Client: My target is the HypC/HybG/HupF family hydrogenase formation chaperone from a Hydrogenedentes bacterium.

Target sequence: MCLAIPGKVIQIDESDPTLRMAKVQFAGVIKEISLALTPEVTEGMYVLVHAGMAINAVDEEEAERILEEFEEADMNMEIPPEEPSA

Starting binder: GIVEYILDQIEEAIEEVAEIDDDGDEEAKRKYRHLQNLYNLVELYKSGEVEKYKHRYLRFYKFLEDLYDYFKDDGDIIEIIEKVRELIKKIFAQ

The two are predicted to dock like this:
Amino acid sequence: MCLAIPGKVIQIDESDPTLRMAKVQFAGVIKEISLALTPEVTEGMYVLVHAGMAINAVDEEEAERILEEFEEADMNMEIPPEEPSA
Amino acid sequence: GIVEYILDQIEEAIEEVAEIDDDGDEEAKRKYRHLQNLYNLVELYKSGEVEKYKHRYLRFYKFLEDLYDYFKDDGDIIEIIEKVRELIKKIFAQ
């Protein structure tokens, strides 16, 4: 279950340039992620994250494709819950 | 094996730093965060992410060089960094 997950960089703490930390949004939650491997990342960019670190920057189109793949994998379990109303 | 040994060594270094009062010691906090980043890199290696993103080898190498500079006066941690570099080099040498 440890896959690199795309998230959007909302805010970056630049106070220590050797320890850039970002608030990254994933599916409605915000987590703090290290940008130590991705010095090119700025606010508003998308990043692939694993083990608390951004590994690569991706553009919005790529992030959307990756998220769609995750949603398709979840289709066997559940896509947005459907309220039964028959 | 070697990956678990390296993780254990980093964890011991983290524990030594964590016993420092973190309220007023910014140097200890920075050291802790650098060590945590190193630990996380080894976890990325273990999970196959370093290999998957081996085209970014210059970023992995630069990260380790920055740690080398930061820890240049700590021979024990330098030794750990060198072991991590050796792991990463095996992927790049493929």

Consultant: Every structure and binding change discussed here is a computational prediction, unconfirmed by measurement.

Client: Does the R30Y/E49N/F92K variant gain or lose affinity relative to the starting binder?

Consultant: It is predicted to lose a great deal. In the starting binder, Arg30 rests on target Leu19, Glu49 hydrogen-bonds to target His50 and lies against Ile55, and Phe92 makes no lasting contact. The variant has no reliable bound structure, so the cause is unclear. The starting binder remains the current lead.

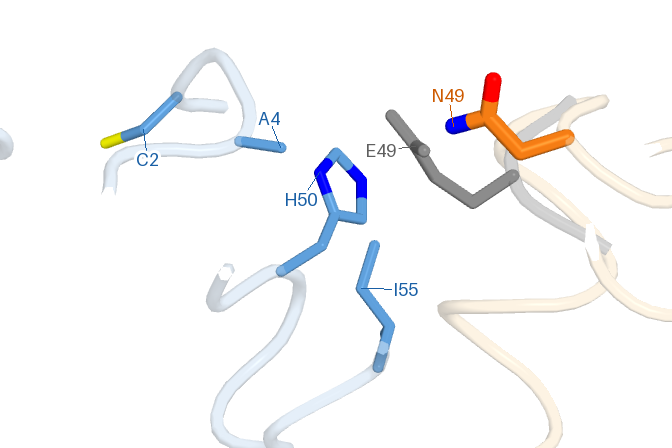
E49N near target Cys2, His50 and Ile55, with the old side chain gray, the new one orange and target residues blue. Only one of the repeated predictions is pictured each time, with dashes for its possible hydrogen bonds; the description keeps to bonds found in a majority of the models.

Client: What would you expect L44E/F63V to do to binding?

Consultant: Probably weaken it greatly. Binder Leu44 sits against target His50, Ala51, Met53 and Ile55, while binder Phe63 covers target Ala36 and Leu37. No convincing complex emerges. Burying a charge on that largely nonpolar patch is plausibly costly, though Val63 may contribute.

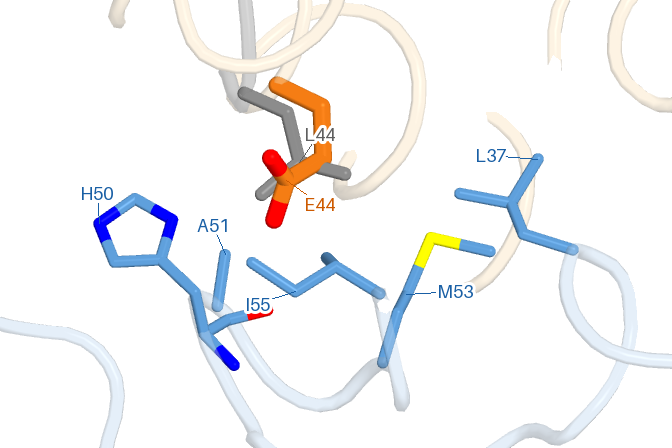
L44E with target His50, Ala51, Met53 and Ile55.

Client: True or false: R30V/L44V strengthens binding.

Consultant: False; predicted binding gets weaker. Binder Val30 still touches target Leu19, but the shorter Val44 no longer reaches target Ala51 or Met53. Binder Ser47 replaces Glu49 in bonding to target His50. Poorer coverage of the nonpolar patch may explain the loss.

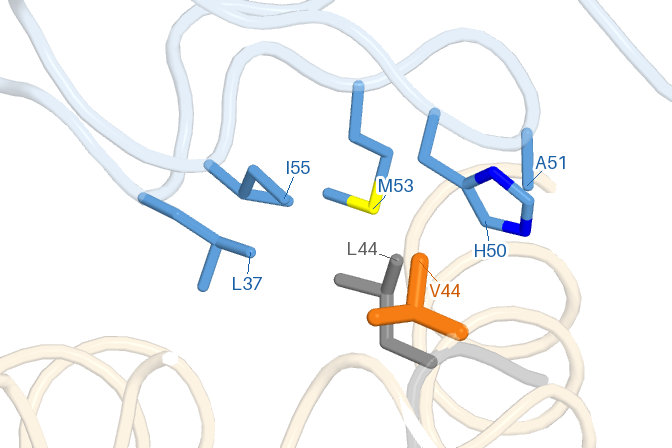
L44V with target His50, Ala51, Met53 and Ile55.

Client: Could R30N/F63W cost the binder some grip?

Consultant: Yes, the modelled grip loosens sharply. Binder Asn30 keeps target Leu19, but the bulkier Trp63 holds only target Ala36, losing Leu37. Binder Glu49 also leaves target Ile55. These modest shifts don't fully explain so large a drop.

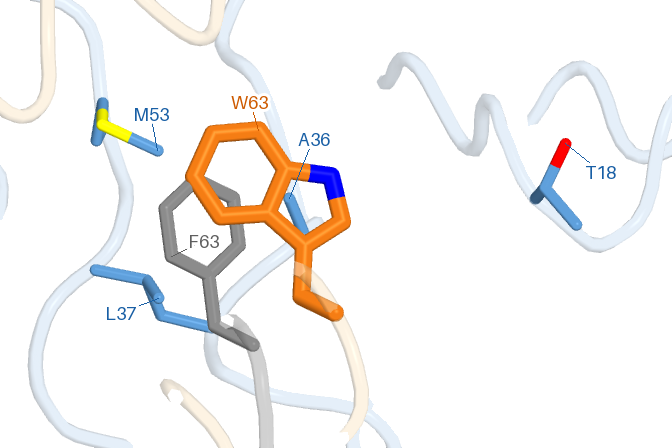
F63W with target Ala36, Leu37 and Met53.

Client: In which direction does L41I/R56K push binding?

Consultant: Nowhere much, by prediction, so the current lead stays. Binder Arg56 bonds to target Asn56 and the backbone of Leu37 and Ile55, and forms a salt bridge with target Glu40. Lys56 keeps only the Asn56 bond. Possibly compensating, binder Ile41 meets target Leu37, and binder Arg59 bonds to that residue's backbone.

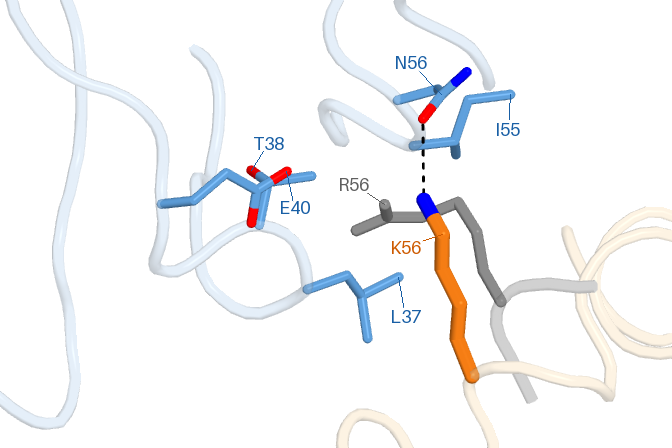
R56K with target Leu37, Glu40, Ile55 and Asn56.

Client: Does E49V/R56M gain or lose affinity?

Consultant: Neither, in the prediction. Binder Val49 still lies against target His50 and Ile55, without the hydrogen bond. Binder Met56 gives up arginine's whole polar network, although Arg59 again reaches the backbone of target Leu37. That network seems less essential than it looks.

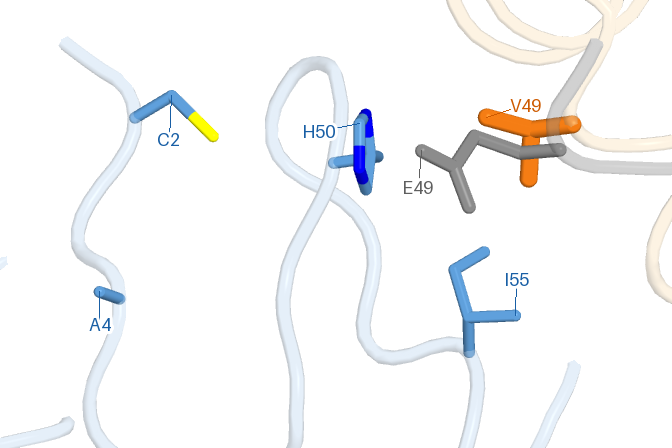
E49V with target Cys2, His50 and Ile55.

Client: What should N37E/L44I/K62E do to binding?

Consultant: Probably weaken it. Binder Glu37 retains asparagine's hydrogen bond to target Ser34, and position 62 stays clear of the target. Binder Ile44 loses target Ala51, while Glu49 loses its bond to target His50 and its contact with Ile55. Branching near the backbone may fit position 44 poorly.

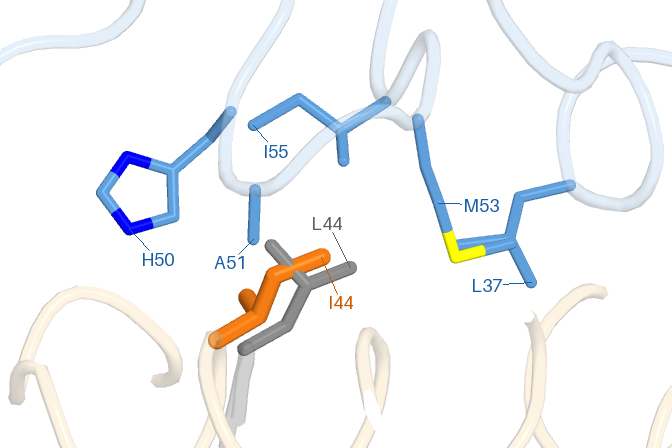
L44I with target His50, Ala51, Met53 and Ile55.

Client: True or false: E49P/Y53K/F63I strengthens binding.

Consultant: False; computed binding gets weaker. Binder Pro49 only grazes target Cys2, and Lys53 abandons tyrosine's contacts with target Ile55 and Asn56. Binder Ile63 keeps phenylalanine's partners, while Arg30 and Arg33 slip off target Leu19. Uncovering target Ile55 could matter, as could proline in a helix.

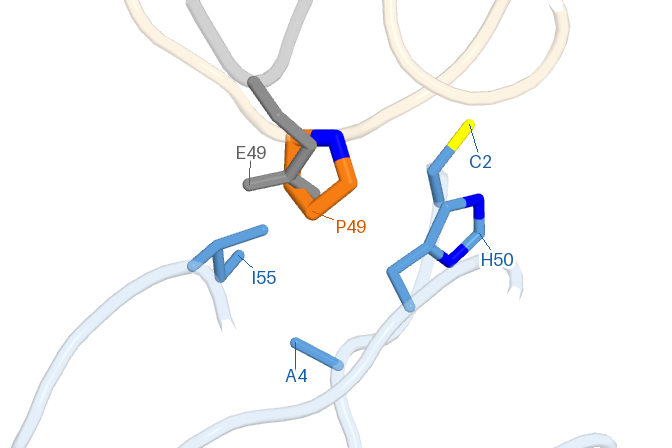
E49P with target Cys2, His50 and Ile55.

Client: Could E49Q/Y53K cost some grip?

Consultant: Yes, the predicted grip loosens. Binder Gln49 stays against target His50 and bonds to the backbone of Cys2, but leaves Ile55. Binder Lys53 again finds no lasting partner, which suggests that tyrosine's ring provides useful cover for target Ile55.

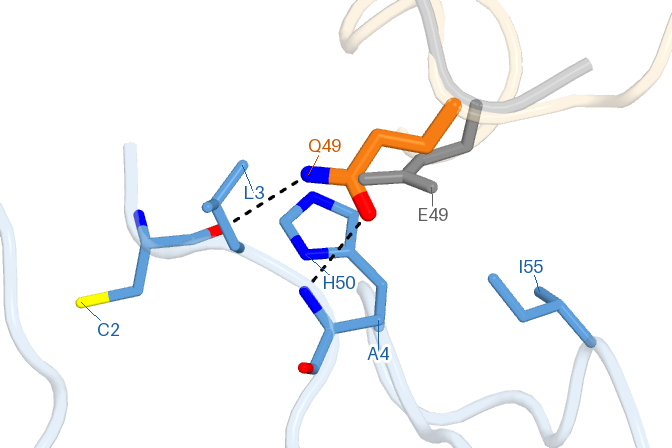
E49Q with target Cys2, His50 and Ile55.

Client: Which way does R56Q/F63A push binding?

Consultant: It stays about level in the model. Binder Gln56 merely brushes target Ile55 and Asn56, and Ala63 hardly reaches target Ala36 and Leu37. Meanwhile, binder Arg30 and His34 engage target Asp16, possibly offsetting the losses. Neither original side chain appears indispensable.

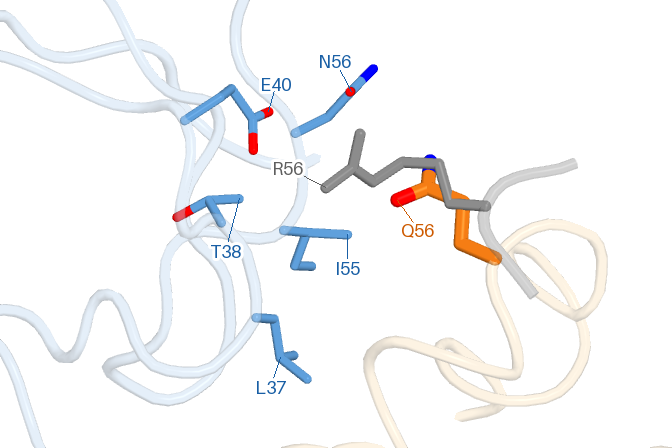
R56Q with target Leu37, Glu40, Ile55 and Asn56.

Client: Does R33I/N37H/R56N gain or lose affinity?

Consultant: It loses heavily, by prediction, with no trustworthy complex. In the current lead, Arg33 touches target Leu19, and Asn37 bonds to target Ser34 beside Met53. Since other replacements of binder Arg56 are tolerated, I suspect the edits at 33 and 37 more.

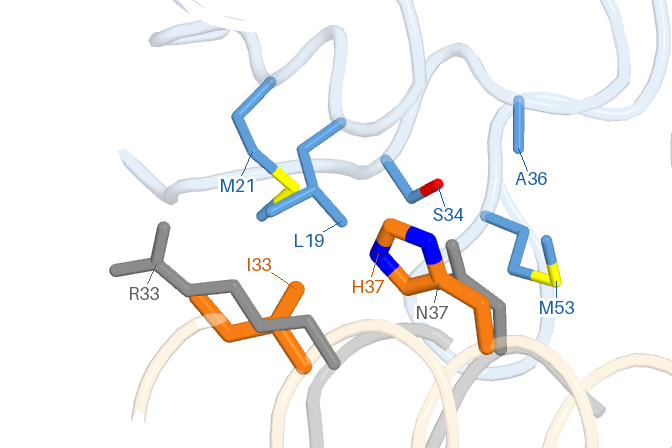
N37H and R33I with target Leu19, Ser34 and Met53.

Client: What do you expect from N37R/S47T?

Consultant: Probably much weaker binding, again without a dependable bound structure. Binder Ser47 only skims target His50, and threonine is a modest change. A long, charged arginine may be harder to accommodate where binder Asn37 meets target Ser34 and Met53.

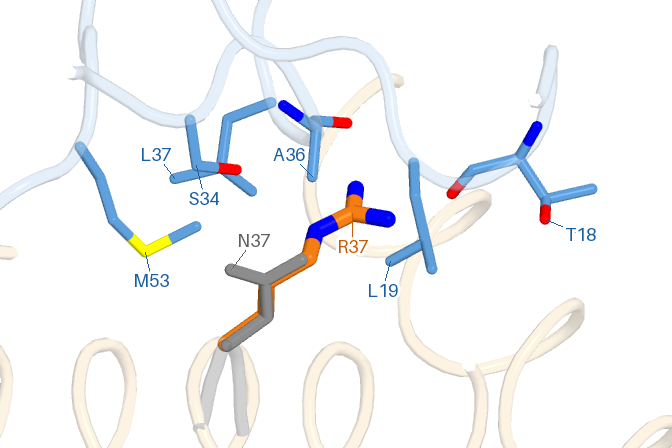
N37R, overlaid on the current lead's pose, with target Ser34 and Met53.

Client: True or false: N40L/E49N strengthens binding.

Consultant: False; predicted binding gets far weaker. Binder Leu40 still touches target Met53, but its side chain cannot make asparagine's hydrogen bond to the backbone of target Ala51. Binder Asn49 touches target His50 without bonding and misses Ile55. Either loss could be responsible.

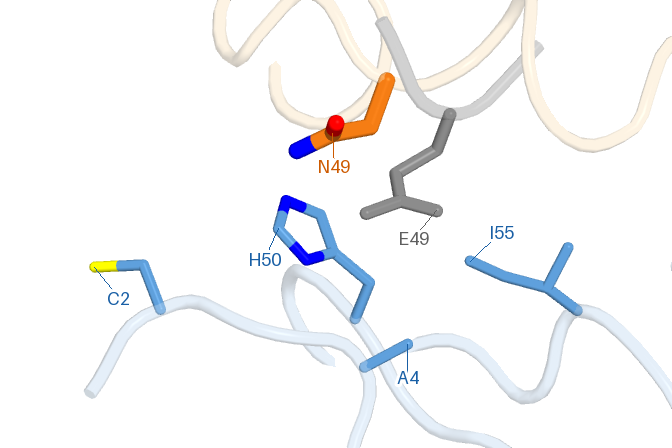
E49N with target Cys2, His50 and Ile55.

Client: Could H34R/S47D cost some grip?

Consultant: No, the modelled grip tightens, and this becomes the current lead. Binder His34 simply rests on target Thr18 and Leu19; Arg34 keeps Leu19, hydrogen-bonds to Thr18 and forms a salt bridge with Asp16. Binder Asp47 takes over the bond to target His50 from Glu49. Both look like good polar matches, though binder Arg59 loses its salt bridge to target Glu40.

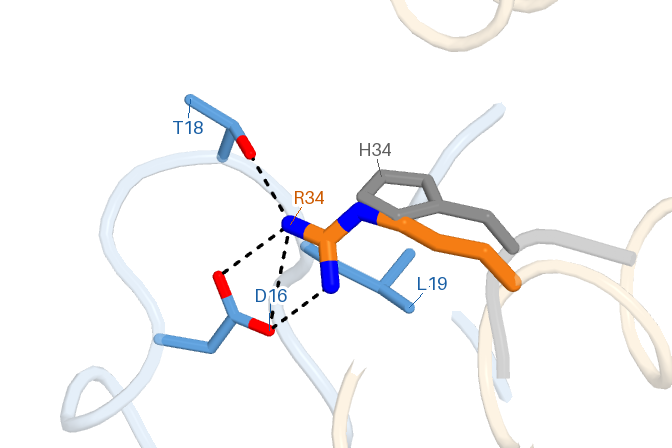
H34R with target Asp16, Thr18 and Leu19.

Client: In which direction does L41F/E43I/R59Y push binding?

Consultant: Upward, by prediction, making this the current lead. Binder Leu41 and Glu43 scarcely touch the target, whereas Phe41 reaches target Leu37 and Ile43 settles on Ala51. Binder Tyr59 replaces arginine against target Pro39. The added nonpolar contact apparently outweighs binder Leu44 losing target Ala51 and Ile55, but no single edit can be credited.

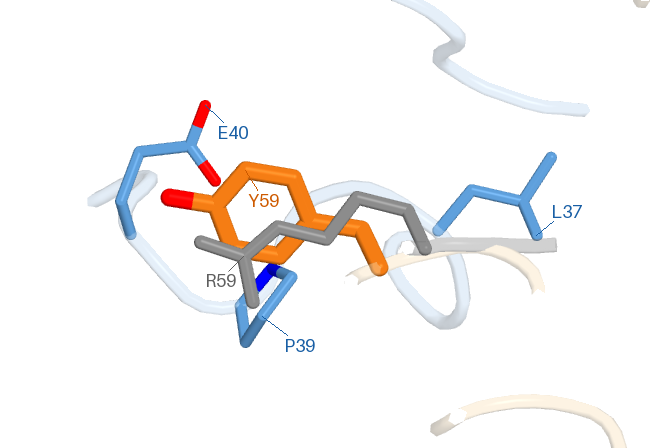
R59Y with target Leu37, Pro39 and Glu40.

Client: Does R33I/R34Q/I43Y gain or lose affinity?

Consultant: It suffers a large predicted loss. Binder Ile33 and Gln34 still touch target Leu19, but glutamine loses the salt bridge to target Asp16 and the bond to Thr18. Binder Tyr43 makes only glancing contact with target Ala51. Removing positive charge beside an acidic loop is a plausible cause.

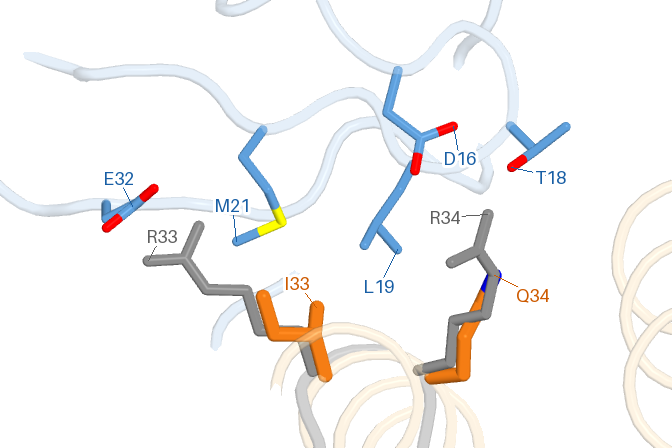
R34Q and R33I with target Asp16, Thr18, Leu19 and Glu32.

Client: What would E49F/E65D do to binding?

Consultant: Probably strengthen it, so this becomes the current lead. Binder Glu49 now touches only target His50, whereas Phe49 spreads across target Cys2, Leu3, Ala4, His50 and Ile55. Binder position 65 stays off the interface, so the ring's broad coverage is the likelier explanation.

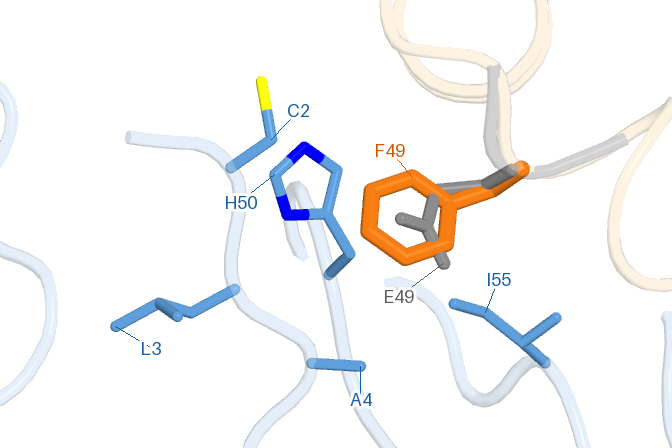
E49F with target Cys2, Leu3, Ala4, His50 and Ile55.

Client: True or false: L44Y/F60S strengthens binding.

Consultant: False; computed binding gets weaker. Binder Tyr44 reaches target Leu37 and keeps Ile55, but loses His50 and Met53. Binder Ser60 largely gives up phenylalanine's contact with target Leu37, and Phe49 withdraws from target Leu3 and Ala4. The nonpolar surfaces seem to fit less well.

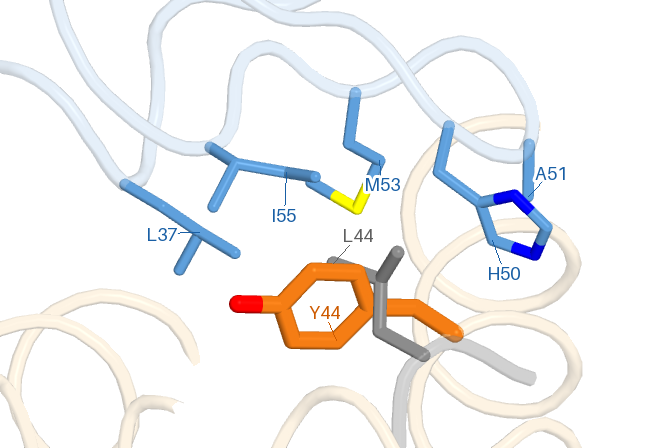
L44Y with target Leu37, His50, Met53 and Ile55.

Client: Which design is best overall?

Consultant: The current lead, carrying H34R/L41F/E43I/S47D/E49F/R59Y/E65D. It is predicted to bind far better than the starting binder, with a confidently modelled interface.

Final binder: GIVEYILDQIEEAIEEVAEIDDDGDEEAKRKYRRLQNLYNFVILYKDGFVEKYKHRYLYFYKFLDDLYDYFKDDGDIIEIIEKVRELIKKIFAQ

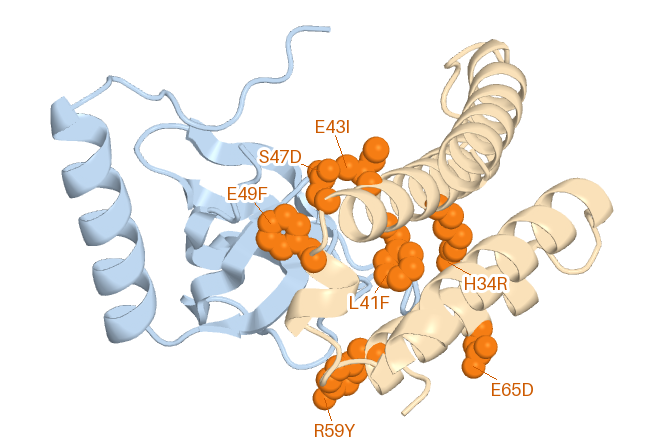
The final complex, with the target pale blue, the binder pale orange and side chains that differ from the start as orange spheres.

Client: What does this target want from a binder?

Consultant: The predictions favor broad nonpolar coverage supported by well-placed polar groups. That means binder Leu44 over target His50, Met53 and Ile55, aromatic rings at binder positions 49 and 53 around target Ile55, and binder Phe41 and Phe60 on target Leu37. Binder Ile43 suits target Ala51, and Tyr59 suits target Pro39.

For polar contacts, they favor binder arginines at 30, 33 and 34 facing target Asp16 and Glu32. Compact hydrogen-bonding side chains fit elsewhere: binder Asn37 to target Ser34, Asn40 to the backbone of target Ala51, and Asp47 to target His50. Binder positions 56 and 63 tolerate some substitutions, though not every one is safe.

Avoid replacing binder Leu44, Asn37 or Asn40, putting lysine at 53 or asparagine at 49, or removing the charge at 33 and 34. Every variant doing so is predicted to bind more weakly, although each carries several edits, so individual blame remains an inference.